User: The target is a DUF721 domain-containing protein from Bacteroidota.

Target sequence: MGKGNEYTLKEAIEAMLHAYKLDGKLSEVKLIGTWEKVMGPAIQKYTRKIFIRNRVLYVELASAVLREELSYGKSKIVQSLNEECGGQIIDDIVLT

Starting nanobody, numbered sequentially along its chain: EVQLVESGGGLVQAGGSLRLSCVASGISMKKSWFAWYRQPPGNERDWVATILGKIIFYADSVKGRFTVSRDNAKNTLYLQMNSLEPEDTATYYCWDVYDQIWGQGTLVTVSS

Predicted complex (target, then binder):
Amino acid sequence: MGKGNEYTLKEAIEAMLHAYKLDGKLSEVKLIGTWEKVMGPAIQKYTRKIFIRNRVLYVELASAVLREELSYGKSKIVQSLNEECGGQIIDDIVLT
Amino acid sequence: EVQLVESGGGLVQAGGSLRLSCVASGISMKKSWFAWYRQPPGNERDWVATILGKIIFYADSVKGRFTVSRDNAKNTLYLQMNSLEPEDTATYYCWDVYDQIWGQGTLVTVSS
């Protein structure tokens, strides 16, 4: 295990960490971008703010009635968004 | 397996009415959200209406002319189309939001 082999491993680990961080950010952007496709333009019209933090999707809705109706299907929404993105990007959704 | 089957399309004169049906199997109408879309000949699919529990949204172009309803006992979604115009000519699809499943479509032709 030479000196050059040790640098290569450290460099490989750092490259993998950067790739995971960038891949995670790109996956989050992709998931947010699919919100209208999965939920439809009606729900998009009432969406004020949408972002991901710590694997949770936060959605600010302009309608309390819509927020209540969507709350009954949170697990299906999460499943549909993840499936559309081809991964497990979020674990939960919070409707505000 | 979730399946959606539309029916009730056909040829109708302008000013006429049609009622479309979308029968779901493999899922309860209560447990999902549904939308109607239409695809005019040579164009992209356009959103028509969405039903979420008790809330119904309509596209501006159909508001006041089209009515969505559902019959949970028959597991069927309806689109009542009144005052039809030639611009309403399209293949109409129902869409299951949760399962991301389209029906086969039913053709509506409105003649002048």

The structures and outcomes discussed here come from a structural model, so they are plausible predictions that no measurement has confirmed.

What happens when the first trial changes the binder's isoleucine 55 to tyrosine?

Expert: Predicted binding is much weaker. In the starting design, Ile55 in CDR2 rests against the target's Val65 and Glu69, whereas the mutant cannot be placed reliably. An aromatic ring may be too bulky here. The starting design remains the parent, the best so far and the basis for the next trial.

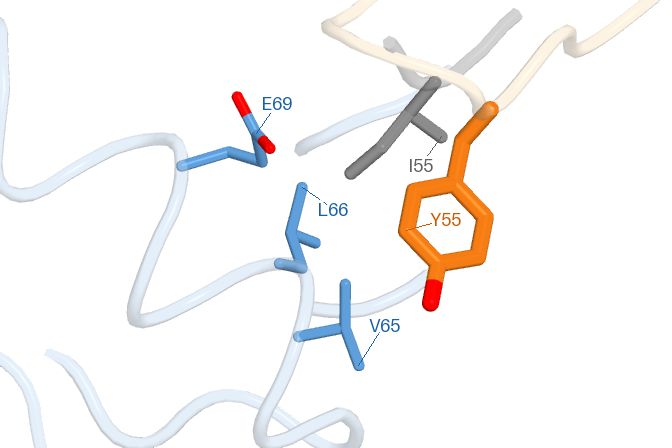
Isoleucine 55 to tyrosine, with the old side chain in gray, the new one in orange, and target Val65, Leu66 and Glu69 in blue. Dashes in these pictures mark polar contacts in a single prediction; a bond that most other predictions lack is treated as absent in the text.

User: What about threonine 50 to alanine, also in CDR2?

Expert: The prediction is essentially unchanged, so the parent stays. Thr50 only grazes the target's Ala42, and Ala50 has no lasting contact, while binder Phe57 gains one with target Ile43. The threonine side chain seems to contribute little.

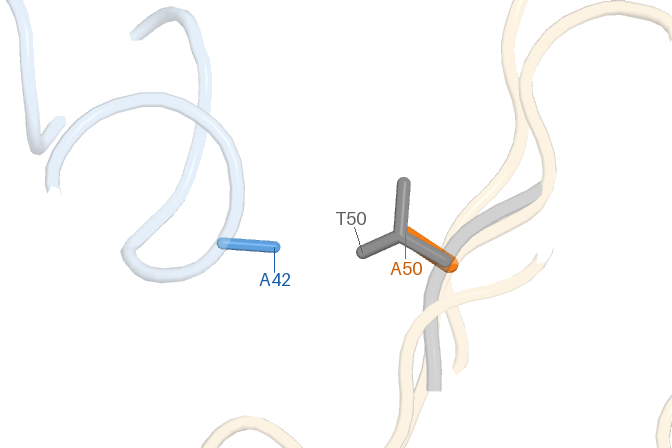
Threonine 50 to alanine, shown with target Ala42.

User: How does phenylalanine 57 to threonine fare?

Expert: This mutation is expected to hurt. The Phe57 ring lies against the target's Ala42 and Tyr46, and with threonine the model finds no dependable pose. A short, polar side chain probably cannot cover that patch.

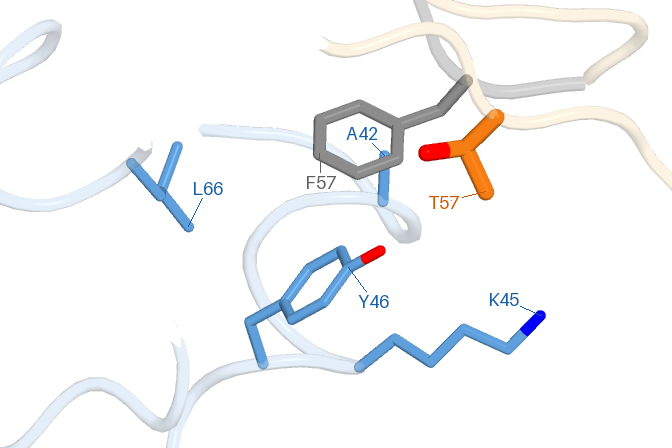
Phenylalanine 57 to threonine, with target Ala42, Lys45, Tyr46 and Leu66.

User: And threonine 50 to phenylalanine?

Expert: It comes out behind in the prediction. The parent's Thr50 lightly touches target Ala42, but the mutant's placement is uncertain. There may be no room for a ring, though the contacts do not establish that.

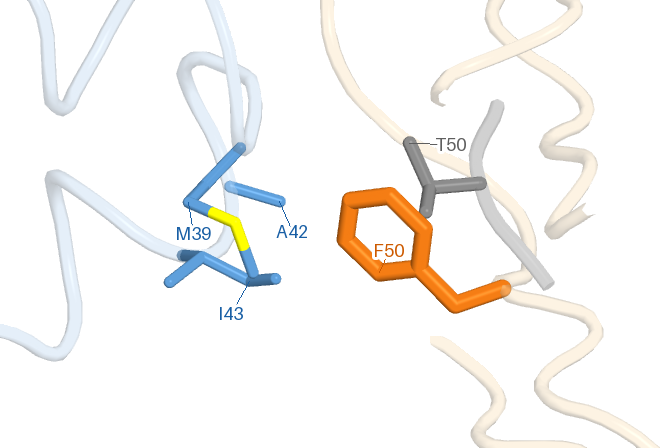
Threonine 50 to phenylalanine, with target Met39, Ala42 and Ile43.

User: The next trial combines glycine 53 to asparagine, phenylalanine 57 to glutamine and valine 97 to proline. What follows?

Expert: The variant is far less likely to bind, by the model, and has no convincing pose. In the parent, Gly53 brushes target Glu69, Phe57 covers target Ala42 and Tyr46, and Val97 in CDR3 skims target Val38, Met39 and Ser80. Glutamine may pack less well, and removing glycine or adding proline could distort a loop, but the effects cannot be separated.

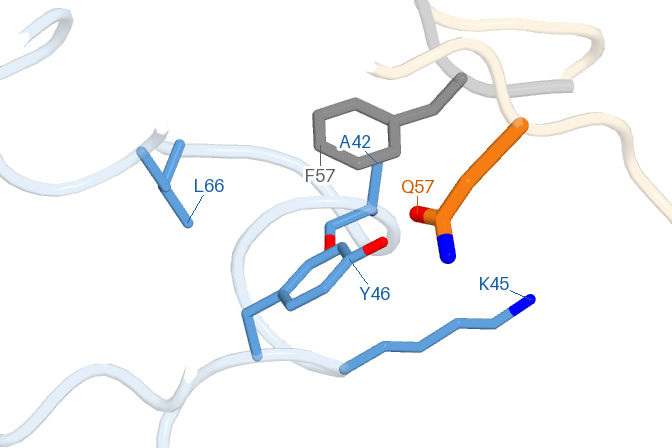
Phenylalanine 57 to glutamine, with target Ala42, Lys45, Tyr46 and Leu66.

User: What about tryptophan 33 to alanine, tyrosine 98 to histidine and aspartate 99 to serine?

Expert: Together they make a much poorer predicted binder. Trp33 in CDR1 meets the target's hydrophobic Met39, Leu70 and Ile77. Binder Tyr98 leans on target Lys76 and makes a backbone hydrogen bond to Ser80, while binder Asp99 forms a salt bridge with that same lysine. The variant has no reliable placement, perhaps because it gives up nonpolar surface and a charge pair at once.

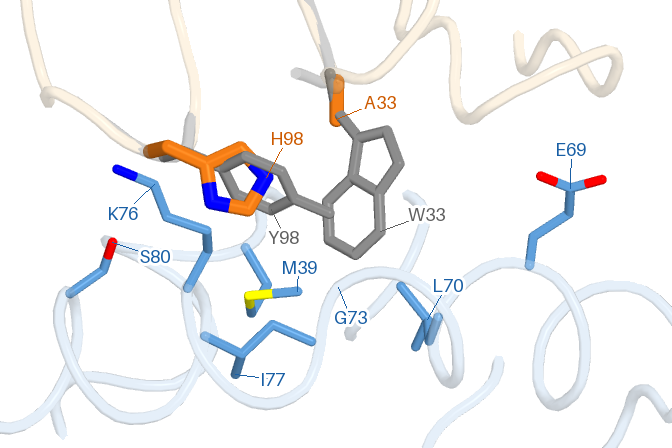
Tyrosine 98 to histidine and tryptophan 33 to alanine, overlaid on the parent's pose, with target Met39, Glu69, Leu70, Gly73, Lys76, Ile77 and Ser80.

User: What does threonine 50 to valine do?

Expert: It falls far behind in the prediction. Thr50's faint contact with target Ala42 gives way to an uncertain complex. The contacts do not explain this: valine is about threonine's size, and alanine also lacks the hydroxyl yet is tolerated.

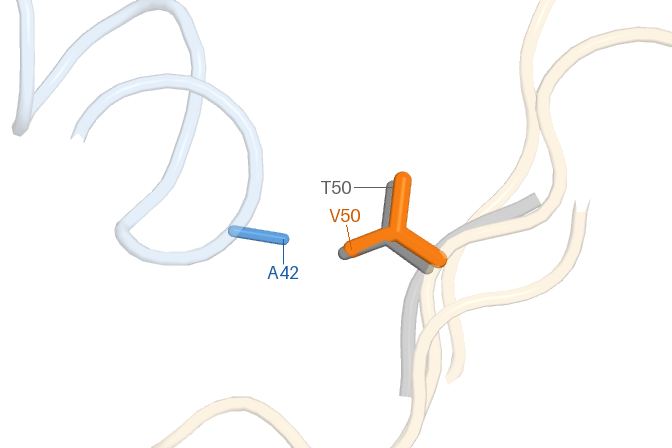
Threonine 50 to valine, shown with target Ala42.

User: And leucine 52 to isoleucine with aspartate 99 to serine?

Expert: Predicted binding stays about level, and neither mutation is kept. Leu52 only just reaches the target's Ile43, Leu66 and Glu69, whereas Ile52 sits firmly against the first two. Ser99 loses the salt bridge to target Lys76 and finds no steady partner. The gain may offset the loss, or both may matter little.

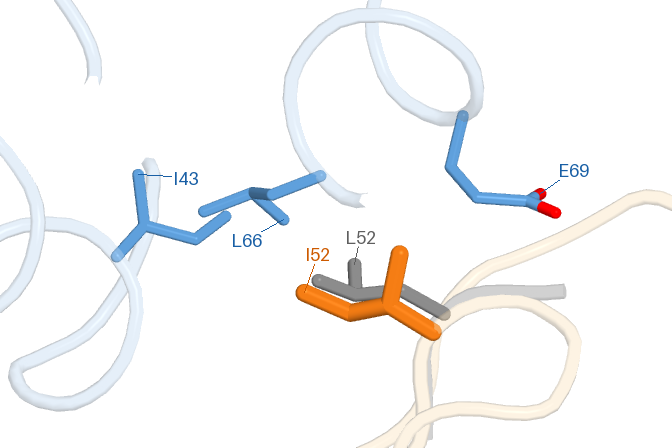
Leucine 52 to isoleucine, with target Ile43, Leu66 and Glu69.

User: How about tryptophan 33 to lysine with leucine 52 to histidine?

Expert: The pair is expected to hurt. The parent has Trp33 against target Met39, Leu70 and Ile77, and Leu52 near target Ile43, Leu66 and Glu69, but the variant has no trustworthy pose. This largely hydrophobic surface probably disfavors charged or polar replacements, though neither mutation is tested alone.

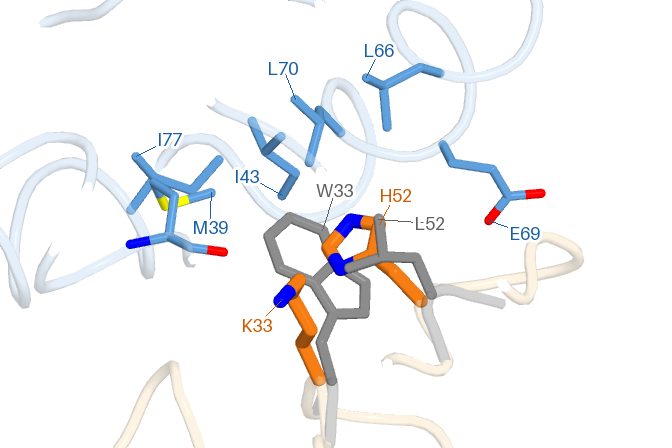
Tryptophan 33 to lysine and leucine 52 to histidine, overlaid on the parent's pose, with target Met39, Ile43, Leu66, Glu69, Leu70 and Ile77.

User: What if threonine 50 to valine accompanies valine 97 to serine?

Expert: Predicted binding is far weaker. The parent makes light contacts from Thr50 to target Ala42 and from Val97 to target Val38, Met39 and Ser80, and the variant cannot be positioned with confidence. Val50 alone causes a large drop, so this says little about Ser97.

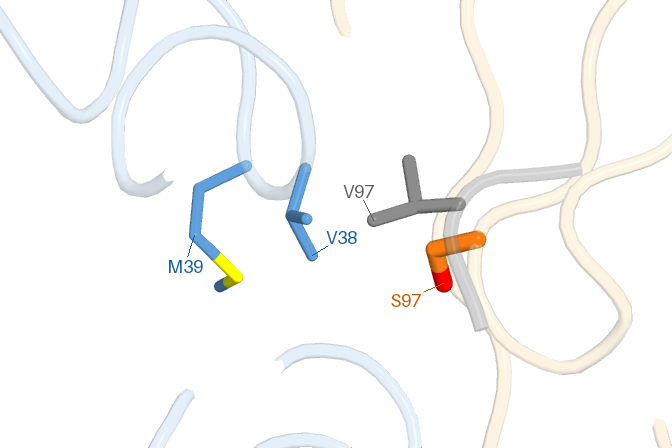
Valine 97 to serine, overlaid on the parent's pose, with target Val38 and Met39.

User: What comes of isoleucine 55 to alanine with phenylalanine 57 to methionine?

Expert: It roughly ties in the prediction, leaving the parent in place. Ala55 loses isoleucine's contact with target Glu69 and only brushes Val65, but binder Lys54 gains a backbone hydrogen bond to that glutamate. Met57 covers target Ala42 and Tyr46 as phenylalanine does, suggesting that a long nonpolar side chain can stand in for the ring.

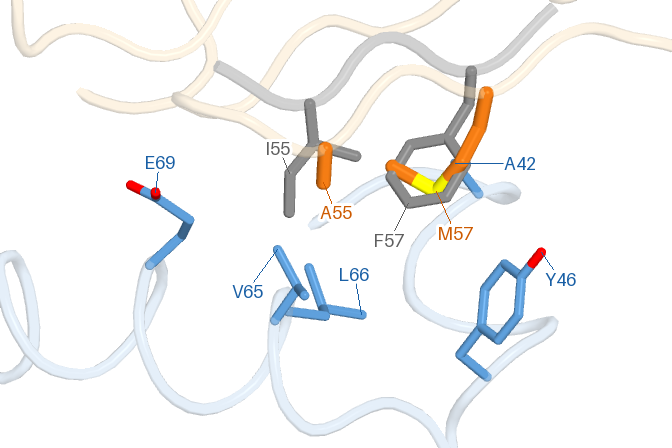
Phenylalanine 57 to methionine and isoleucine 55 to alanine, with target Ala42, Tyr46, Val65, Leu66 and Glu69.

User: And glycine 53 to asparagine with isoleucine 55 to histidine?

Expert: By the model, this variant is less likely to bind. Gly53 grazes target Glu69 and Ile55 meets target Val65 and Glu69, while their replacements yield no clear pose. Histidine may share tyrosine's apparent difficulty fitting at 55, but Asn53 could also be responsible.

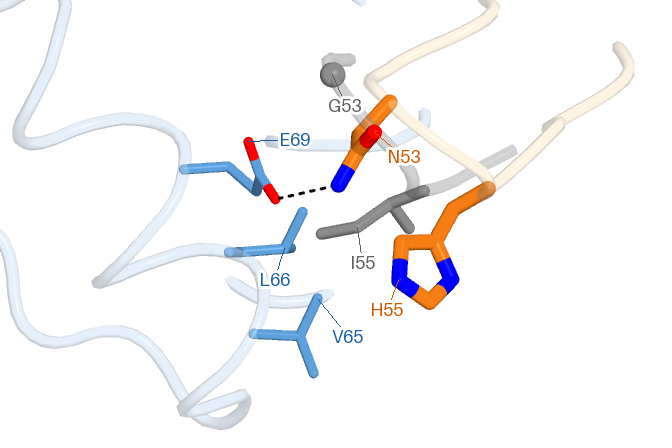
Isoleucine 55 to histidine and glycine 53 to asparagine, with target Val65, Leu66 and Glu69.

User: What about isoleucine 55 to tyrosine with tyrosine 98 to tryptophan?

Expert: It is a poorer predicted binder than the parent. With the pose uncertain, nothing dependable replaces Ile55's contacts with target Val65 and Glu69, or Tyr98's with target Lys76 and Ser80. The drop is smaller than with Tyr55 alone, so Trp98 may compensate in part, though no contact shows how.

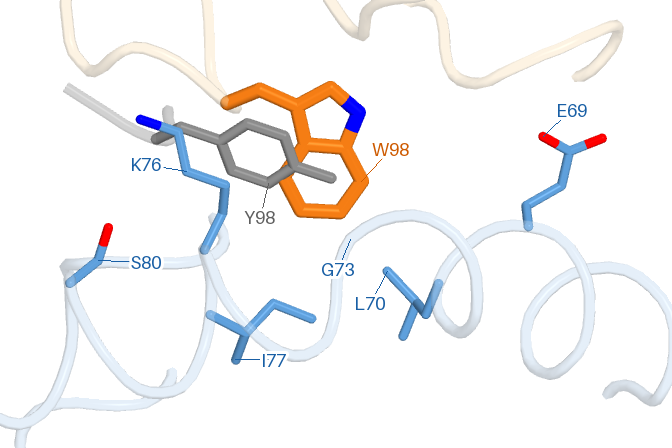
Tyrosine 98 to tryptophan, with target Glu69, Leu70, Gly73, Lys76, Ile77 and Ser80.

User: How does tryptophan 33 to leucine fare?

Expert: It comes out ahead in the prediction and becomes the parent. Leu33 trades tryptophan's contacts with target Met39, Leu70 and Ile77 for one with Ile43, and binder Tyr98 now reaches target Ile77. A smaller side chain that is still substantially hydrophobic may let the loops settle better against the target's helices.

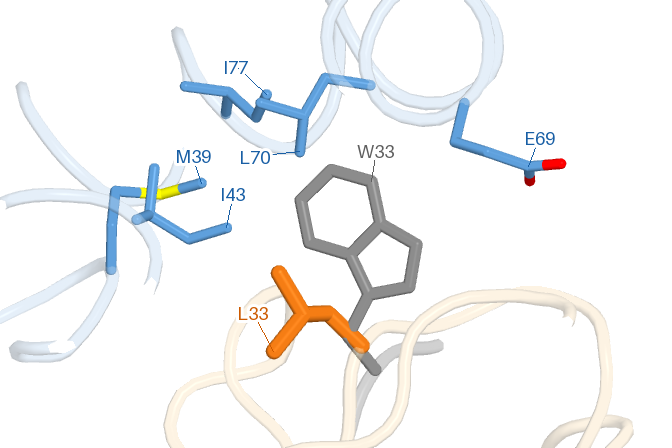
Tryptophan 33 to leucine, with target Met39, Ile43, Glu69, Leu70 and Ile77.

User: On that parent, what do lysine 30 to glutamate, phenylalanine 34 to isoleucine and glutamine 100 to arginine do?

Expert: They are expected to help, and all three carry forward. Gln100 rests on target Ser80; Arg100 keeps that contact and also lies against target Glu83 and Glu84, forming salt bridges with both. The backbone hydrogen bond to target Ser80 shifts from binder Tyr98 to Val97. Binder positions 30 and 34 have no lasting target contact before or after. Charge pairing is a plausible cause, but indirect effects of the two CDR1 mutations cannot be excluded.

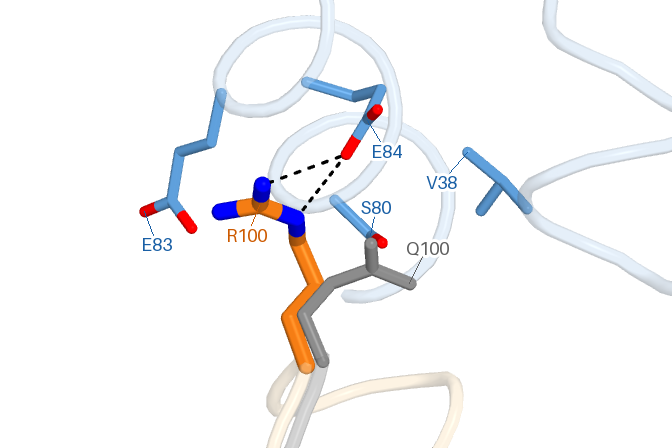
Glutamine 100 to arginine, with target Val38, Ser80, Glu83 and Glu84.

User: And isoleucine 55 to leucine with phenylalanine 57 to tyrosine?

Expert: Predicted binding is stronger, and both are kept. Leu55 meets target Val65, Leu66 and Glu69, just as Ile55 does in the current parent. Tyr57 retains phenylalanine's contacts with target Ala42 and Tyr46 but loses one with Leu66. The fit may be subtly better, but the contacts do not explain the gain, and neither mutation can be credited alone.

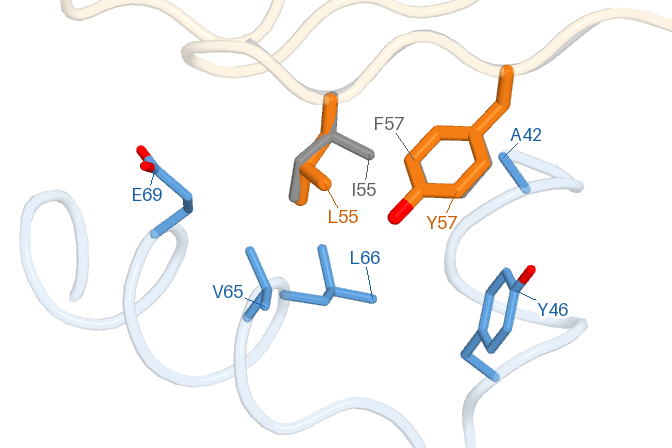
Isoleucine 55 to leucine and phenylalanine 57 to tyrosine, with target Ala42, Tyr46, Val65, Leu66 and Glu69.

User: Which design is best overall?

Expert: The one from that last trial, a far better predicted binder than the start, with a confidently modelled interface. It carries Glu30, Leu33, Ile34, Leu55, Tyr57 and Arg100.

Final sequence: EVQLVESGGGLVQAGGSLRLSCVASGISMEKSLIAWYRQPPGNERDWVATILGKLIYYADSVKGRFTVSRDNAKNTLYLQMNSLEPEDTATYYCWDVYDRIWGQGTLVTVSS

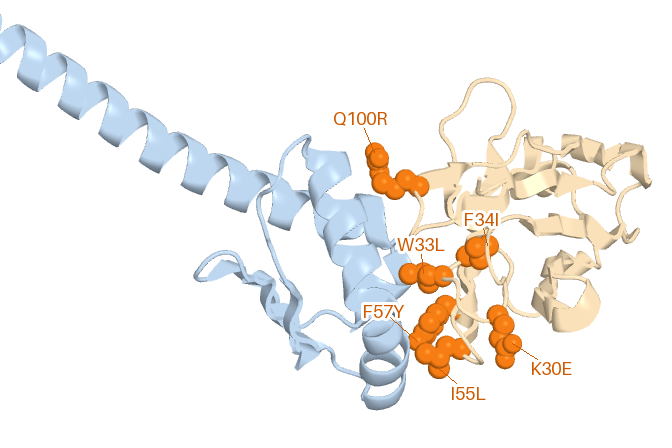
The final complex, with the target in pale blue, the binder in pale orange, and side chains that differ from the start as orange spheres.

User: What does this target want from a binder?

Expert: The predictions favor hydrophobic side chains of fitting size against the target's helices. Leucine suits binder position 33, against target Ile43, and leucine or isoleucine suits 52 and 55, along the target's stretch from Val65 to Leu70. Binder position 57 favors an aromatic ring, or possibly methionine, over target Ala42 and Tyr46, while framework Trp47, never varied, covers target Pro41 and Ala42.

In CDR3, they favor packing combined with complementary charge. Val97 meets target Val38 and Met39 and makes a backbone hydrogen bond to Ser80, Tyr98 lies on target Gly73, Lys76 and Ile77, and Arg100 pairs with target Glu83 and Glu84. Asp99 pairs with target Lys76, though it may be dispensable.

The predictions argue against tyrosine at binder position 55, threonine at 57, and valine or phenylalanine at 50, where threonine or alanine serves. Less certainly, since the evidence comes from combined mutations, they also disfavor replacing Gly53 with asparagine and putting polar or charged side chains at 33 and 52.